Mutations in a nanobody designed against a DUF3016 domain-containing protein

A loop tyrosine, offering both an aromatic ring and a hydroxyl group, marked the site on the target, a DUF3016 domain-containing protein from a Gammaproteobacteria bacterium. All structures and binding effects described here were predicted by computation, and none was measured.

Target sequence: MRAIRNGIILVLLLGIAGLAEAKRTEFLVNLENNTILTSSGKPPSIEAVAQAIRAAGASQAYPWTASGGDSGVLQLTTLVRNKHTVVVNVTFDTKTYGIRYASSINMNYKNKAGIGKEIIHPFYNDWVALLKQGIDAELQKL

Starting nanobody (VHH): DVQLVESGGGLVQPGGSLRLSCAASESIFDFYSMAWYRQGPGEQRELVAVILGDGLTTYADSVKGRFTISRDNAKNMVYLLMSNLRPEDTAVYYCNRLNAEPWGQGTQVTVSS

Structure prediction before any mutation:
Amino acid sequence: MRAIRNGIILVLLLGIAGLAEAKRTEFLVNLENNTILTSSGKPPSIEAVAQAIRAAGASQAYPWTASGGDSGVLQLTTLVRNKHTVVVNVTFDTKTYGIRYASSINMNYKNKAGIGKEIIHPFYNDWVALLKQGIDAELQKL
Amino acid sequence: DVQLVESGGGLVQPGGSLRLSCAASESIFDFYSMAWYRQGPGEQRELVAVILGDGLTTYADSVKGRFTISRDNAKNMVYLLMSNLRPEDTAVYYCNRLNAEPWGQGTQVTVSS
Repeated sequence: MRAIRNGIILVLLLGIAGLAEAKRTEFLVNLENNTILTSSGKPPSIEAVAQAIRAAGASQAYPWTASGGDSGVLQLTTLVRNKHTVVVNVTFDTKTYGIRYASSINMNYKNKAGIGKEIIHPFYNDWVALLKQGIDAELQKL
Repeated sequence: DVQLVESGGGLVQPGGSLRLSCAASESIFDFYSMAWYRQGPGEQRELVAVILGDGLTTYADSVKGRFTISRDNAKNMVYLLMSNLRPEDTAVYYCNRLNAEPWGQGTQVTVSS
């Protein structure tokens, strides 16, 4: 009786903790094939696109530090509250761009092989959605 | 899953104030980011204000300093306090989880003398 009670309590506590962690994940969203729309209606230069992406990242509530950009790829990194690190690759040309997950620290990232999908803390998808909004706003100015 | 109902809109004079409310049909997880959007006549829907899951707020440039988003998770409520209203703030206002579908009916705000 004692070992069964202790085992049941431990399993229940682990089960509760597991359920709580599962609720703090969702499918990771890569934002691909985003059309570049400008107020001019003309395709911007690739350099103008790169600058729009850098400016949008820097202006976020949790700013993104940019590196690269010479080959149509910018890597953006954000560090949130000294706890979460997120790195994305922003690929672009004069017509489209994409935002894809590269790496993270403390984001509960997992590659769920059984379902062929990646999961991550919902904060990732929120922060990337706001980054996309910022990029679209900067591109609109062109 | 969660149904969101907007209310508190109406007709107001320029310079006036309104408080919009967004009632959720069930508990809103505190780590979800919630947002207010608006759509003016003949315009596309635009993001107005966001409250992130960790409590940080952001605003569109057009409303910064005039609008305040807040939430009360115990009451399943999200709010938008709108101050110093202008005619260009006239729109249907929608509440949702950031970047989510579907949309509710919204609440009409009309700023007119």

Numbering is sequential along each chain rather than by an antibody scheme. Mutations always refer to the binder. Initially, CDR2 surrounded that tyrosine, target Y62, and reached target R81. CDR1 lay against target K23, R24, P122 and F123, while CDR3 met the helix bearing target D126 and L130. Each trial was compared with the working design, the best obtained up to that point.

(1) F31L/V50G/L56P outperformed the starting design in silico and became the working design. In CDR1, L31 kept target R24 and added a backbone hydrogen bond to it, but gave up K23, P122 and F123. In CDR2, G50 lost a marginal contact with target L130, and P56 retained Y62 but not A61. Binder L52 gained target W127, and binder T58 gained L130. No single mutation could be credited.

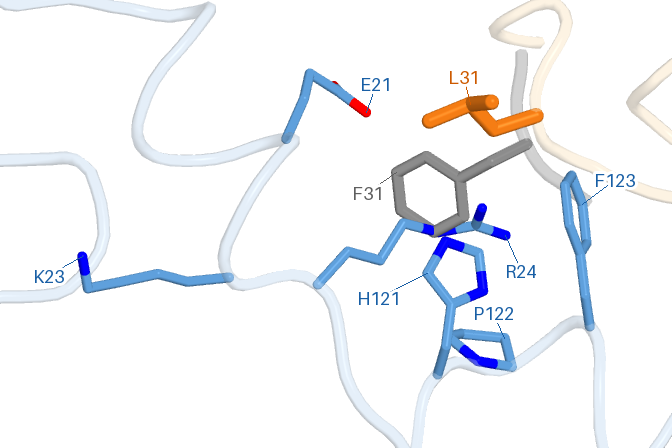
F31L is shown beside target K23, R24, P122 and F123, with the old side chain gray, the new one orange and target residues blue. Throughout, dashed lines are the polar contacts of just the one model drawn; a bond that most other predictions lack is treated as absent in the text.

(2) L98P, in CDR3, gave a large predicted gain and was carried forward. Leucine had rested on target D126 and L130, whereas proline touched only L130. The pose shifted: binder S33 now hydrogen-bonded to D126 through the backbone, framework Y37 bonded to target Q133, and binder Y32 packed against P122. The compact, rigid proline may have let the loop settle more favorably against the helix.

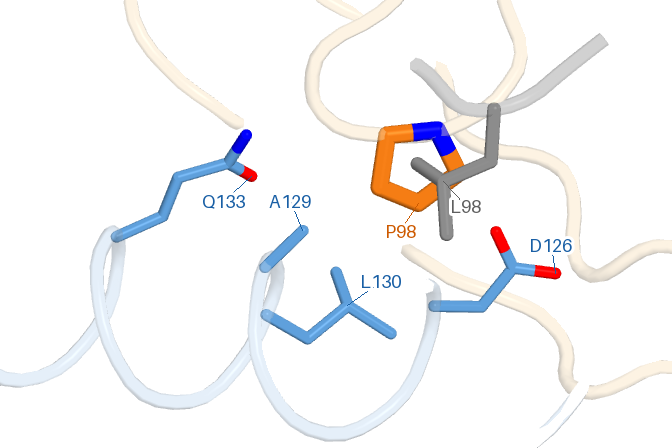
L98P is shown with target D126, A129, L130 and Q133.

(3) L52R/P56L was predicted to impair binding severely. No reliable pose emerged, so new contacts could not be assigned. Both positions had packed against target Y62, with L52 also covering A61 and W127. A charged arginine probably suited this nonpolar patch poorly, although it was not tested alone.

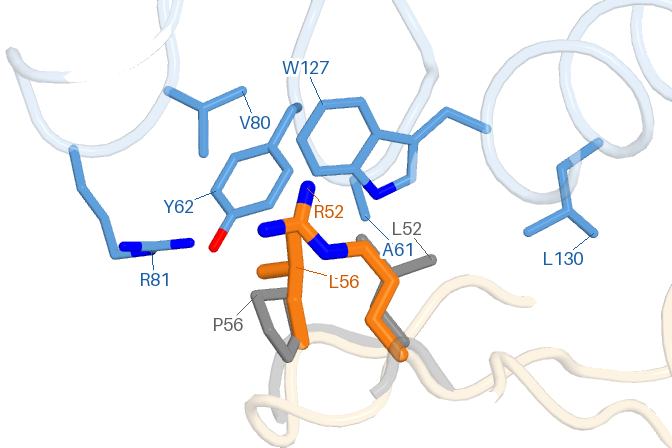
L52R/P56L is laid onto the earlier pose, near target A61, Y62 and W127.

(4) G53V/D54L/N99W greatly underperformed in silico and could not be placed with confidence. Binder D54 had formed a hydrogen bond to target Y62 and a salt bridge with R81, neither of which a leucine side chain can supply. G53 had only grazed target F123, and N99 the region of A129 and Q133. Lost polar bonds or added bulk could have been responsible.

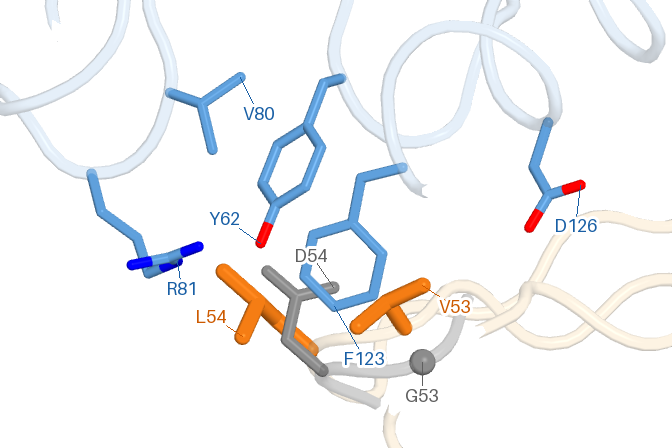
G53V and D54L are laid onto the earlier pose, near target Y62, R81 and F123.

(5) I28E/S33K/P98Y was expected to be a much weaker binder, with no dependable pose. Binder I28 had scarcely reached target K23, but S33 and P98 had sat directly against D126 and L130, respectively. Lysine and tyrosine may have been too large for this closely approached helix.

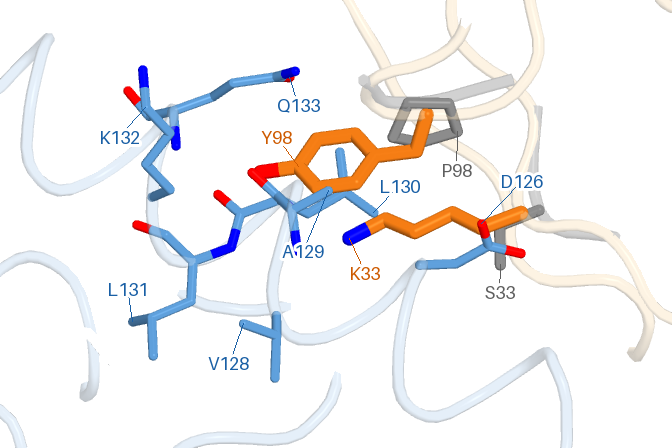
S33K and P98Y are laid onto the earlier pose, near target D126, A129 and L130.

(6) With P56L/P98L, the modelled interface deteriorated sharply. The restored leucines regained target A61 and D126, respectively. However, binder S33 traded its backbone hydrogen bond to D126 for the earlier type of bond, Y32 left target P122, and Y37 no longer packed on Q133. This largely undid the changes of trial 2, consistent with a preference for proline at position 98.

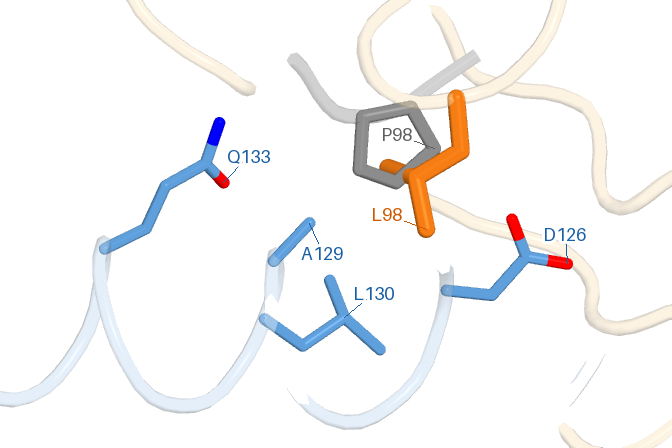
P98L is shown with target D126, A129, L130 and Q133.

(7) D54W/T57D left predicted binding about the same and was not retained. In a shifted pose, W54 gave up the hydrogen bond to target Y62 and the salt bridge with R81. It instead made a backbone hydrogen bond to R81 and packed against R81, H84, M107, H121, F123 and W127. D57 lost threonine's faint contact with target A61. Broad aromatic packing may have offset the lost polar bonds.

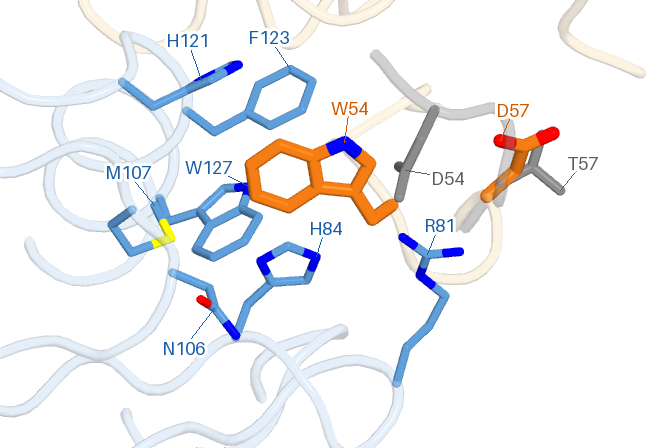
D54W/T57D is shown with the old binder laid onto the new pose, near target R81, H84, M107, H121, F123 and W127.

(8) L31F/P56L/P98L produced a large predicted loss. F31 added target P122 to the R24 contact, and the leucines again reached A61 and D126. Binder D30 gained a salt bridge with R24, but the S33 backbone bond to D126 and the Y37 bond to Q133 disappeared. As in trial 6, new contacts did not appear to make up for removing the prolines.

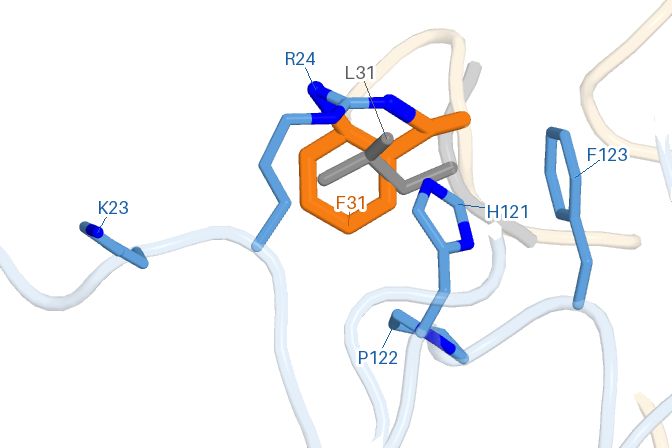
L31F is shown with target K23, R24, P122 and F123.

(9) L31F/G53M/T58S underperformed by a wide margin in silico. F31 touched target R24 as leucine had, and S58, like threonine, only brushed A61. M53 packed against target F123, while the pose shifted and binder D54 lost that same residue. A side chain at position 53 may have crowded CDR2, which would also fit trial 4.

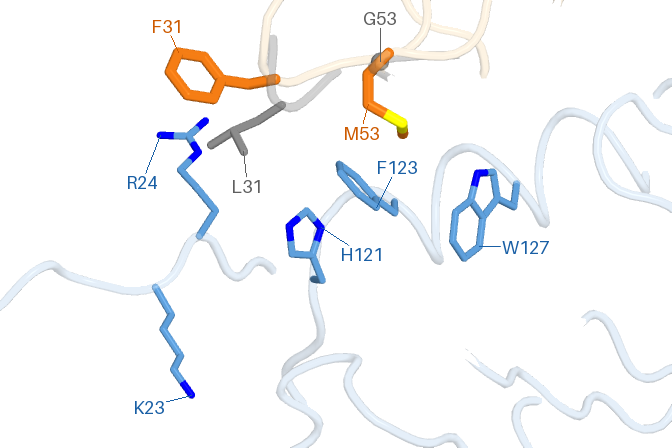
L31F and G53M are shown with target R24, H121, F123 and W127.

(10) Y32N/T57M was essentially neutral in silico and was not adopted. Position 32 in CDR1 exchanged packing against target P122 for a hydrogen bond to R24, and binder S33 gained a further bond to D126. M57 remained at the margin of the interface, near target A61.

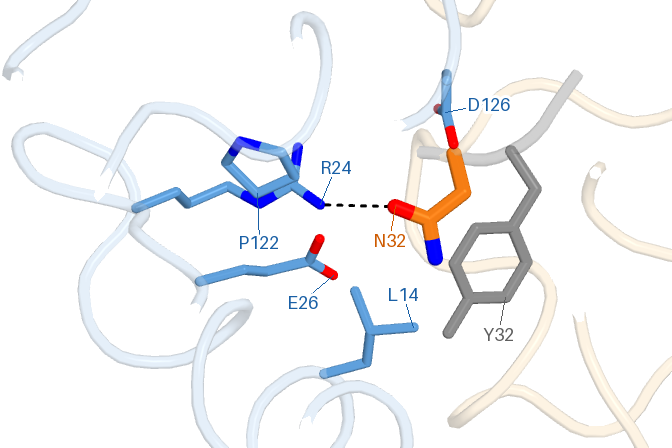
Y32N is shown with target R24, E26, P122 and D126.

(11) D54E was predicted to impair binding. Glutamate preserved the hydrogen bond to target Y62, the salt bridge with R81 and the contact with F123, but no longer packed against Y62. Its extra methylene may have made the same polar bonds harder to accommodate, so charge alone seemed insufficient.

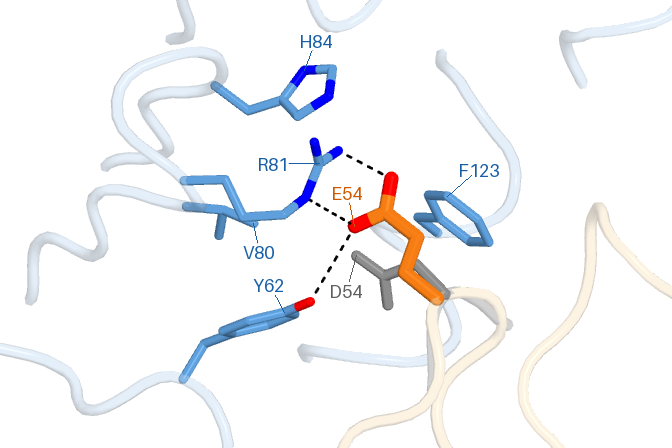
D54E is shown with target Y62, R81 and F123.

(12) Y32N alone brought no appreciable predicted change and was set aside. Asparagine again bonded to target R24 in place of the tyrosine's packing on P122, while binder D54 lost F123. The exchange appeared roughly even, suggesting that T57M had also mattered little in trial 10.

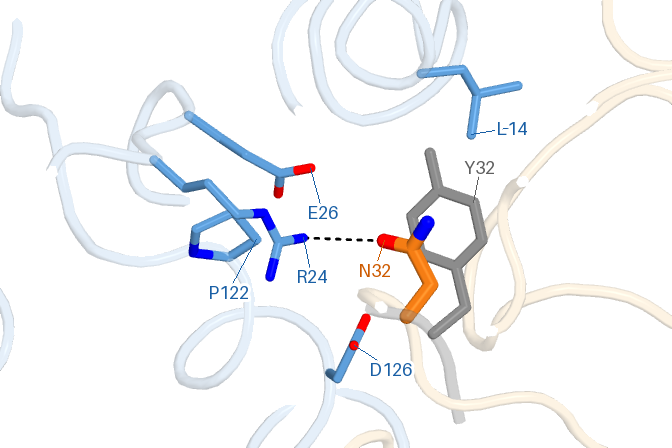
Y32N is shown near target R24 and P122.

(13) With L31Y/G50V, the modelled interface improved, and this variant became the working design. Leucine had reached only target R24, whereas Y31 packed against R24, H121, P122 and F123 and hydrogen-bonded to the backbone of K23. The restored V50 packed on target L130, which framework L47 released, and binder D61 lost a salt bridge with target K141. Tyrosine's ring and hydroxyl plausibly suited this partly polar surface, but valine may have shared in the gain.

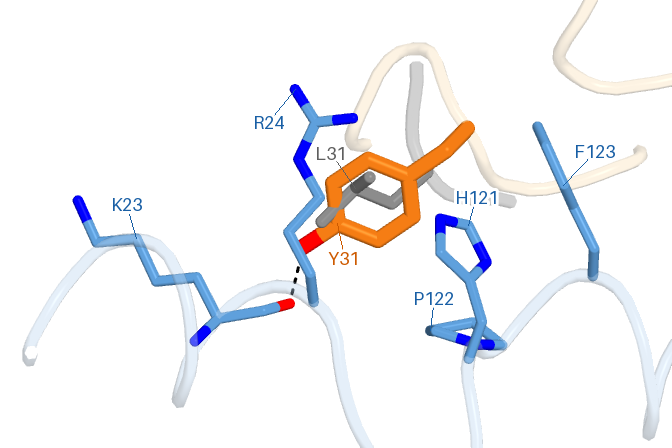
L31Y is shown with target K23, R24, H121, P122 and F123.

(14) Y31G/E101R was expected to be a weaker binder. Glycine lost the bond to target K23 and kept only faint contact with R24 and F123, and binder R97 stopped packing on D126. Position 101 in CDR3 made no stable contact as either residue, so removal of the tyrosine was the likelier cause.

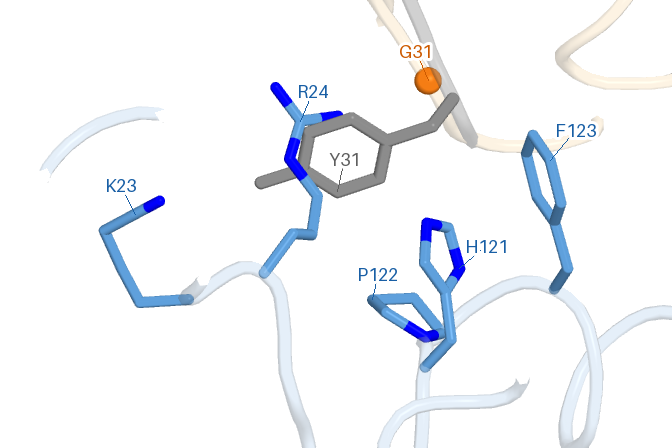
Y31G is shown with target K23, R24, H121, P122 and F123.

(15) Y32N/T58I/R97G caused a large predicted loss and yielded no credible pose. Binder R97 had formed salt bridges with target E26 and D126, while T58 had packed on A61 and Y32 on P122. Because Y32N had been tolerated earlier, losing the arginine between these acidic residues was a plausible cause, though T58I could not be excluded.

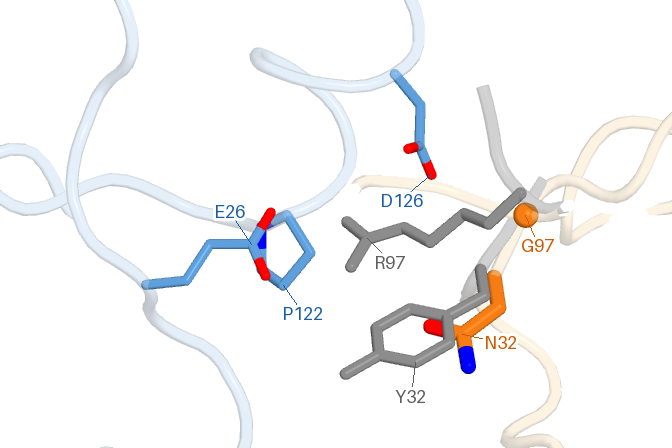
Y32N and R97G are laid onto the earlier pose, near target E26, P122 and D126.

The best design overall came from trial 13 and differed from the start by F31Y/L56P/L98P. It far outperformed the starting nanobody in silico, with a confidently modelled interface.

Final sequence: DVQLVESGGGLVQPGGSLRLSCAASESIFDYYSMAWYRQGPGEQRELVAVILGDGPTTYADSVKGRFTISRDNAKNMVYLLMSNLRPEDTAVYYCNRPNAEPWGQGTQVTVSS

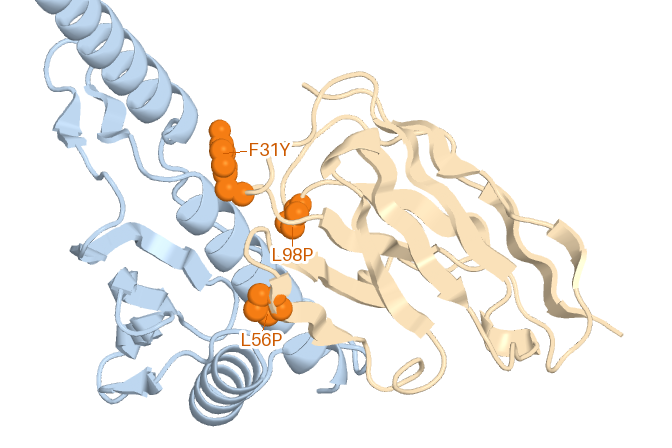
The final complex is shown with the target pale blue, the binder pale orange and the side chains that differ from the start as orange spheres.

For this target, the predictions favored proline at binder position 98 against target L130, the clearest single improvement. It was accompanied by a small S33 at target D126 and a hydrogen-bonding Y37 at Q133. The preferred design also placed a tyrosine at 31 across target R24 and H121–F123, and a positive R97 between E26 and D126. In CDR2, it used nonpolar V50, L52 and P56 against target L130, W127 and Y62, and a short acidic D54 bridging Y62 and R81, although a variant with tryptophan there fared comparably in another pose. Positions 32 and 57 appeared tolerant. The predictions disfavored glutamate at 54 and leucine at 98. On the weaker evidence of combined mutations, they also argued against arginine at 52, larger side chains at 33 or 53, tyrosine at 98, and glycine at 31 or 97.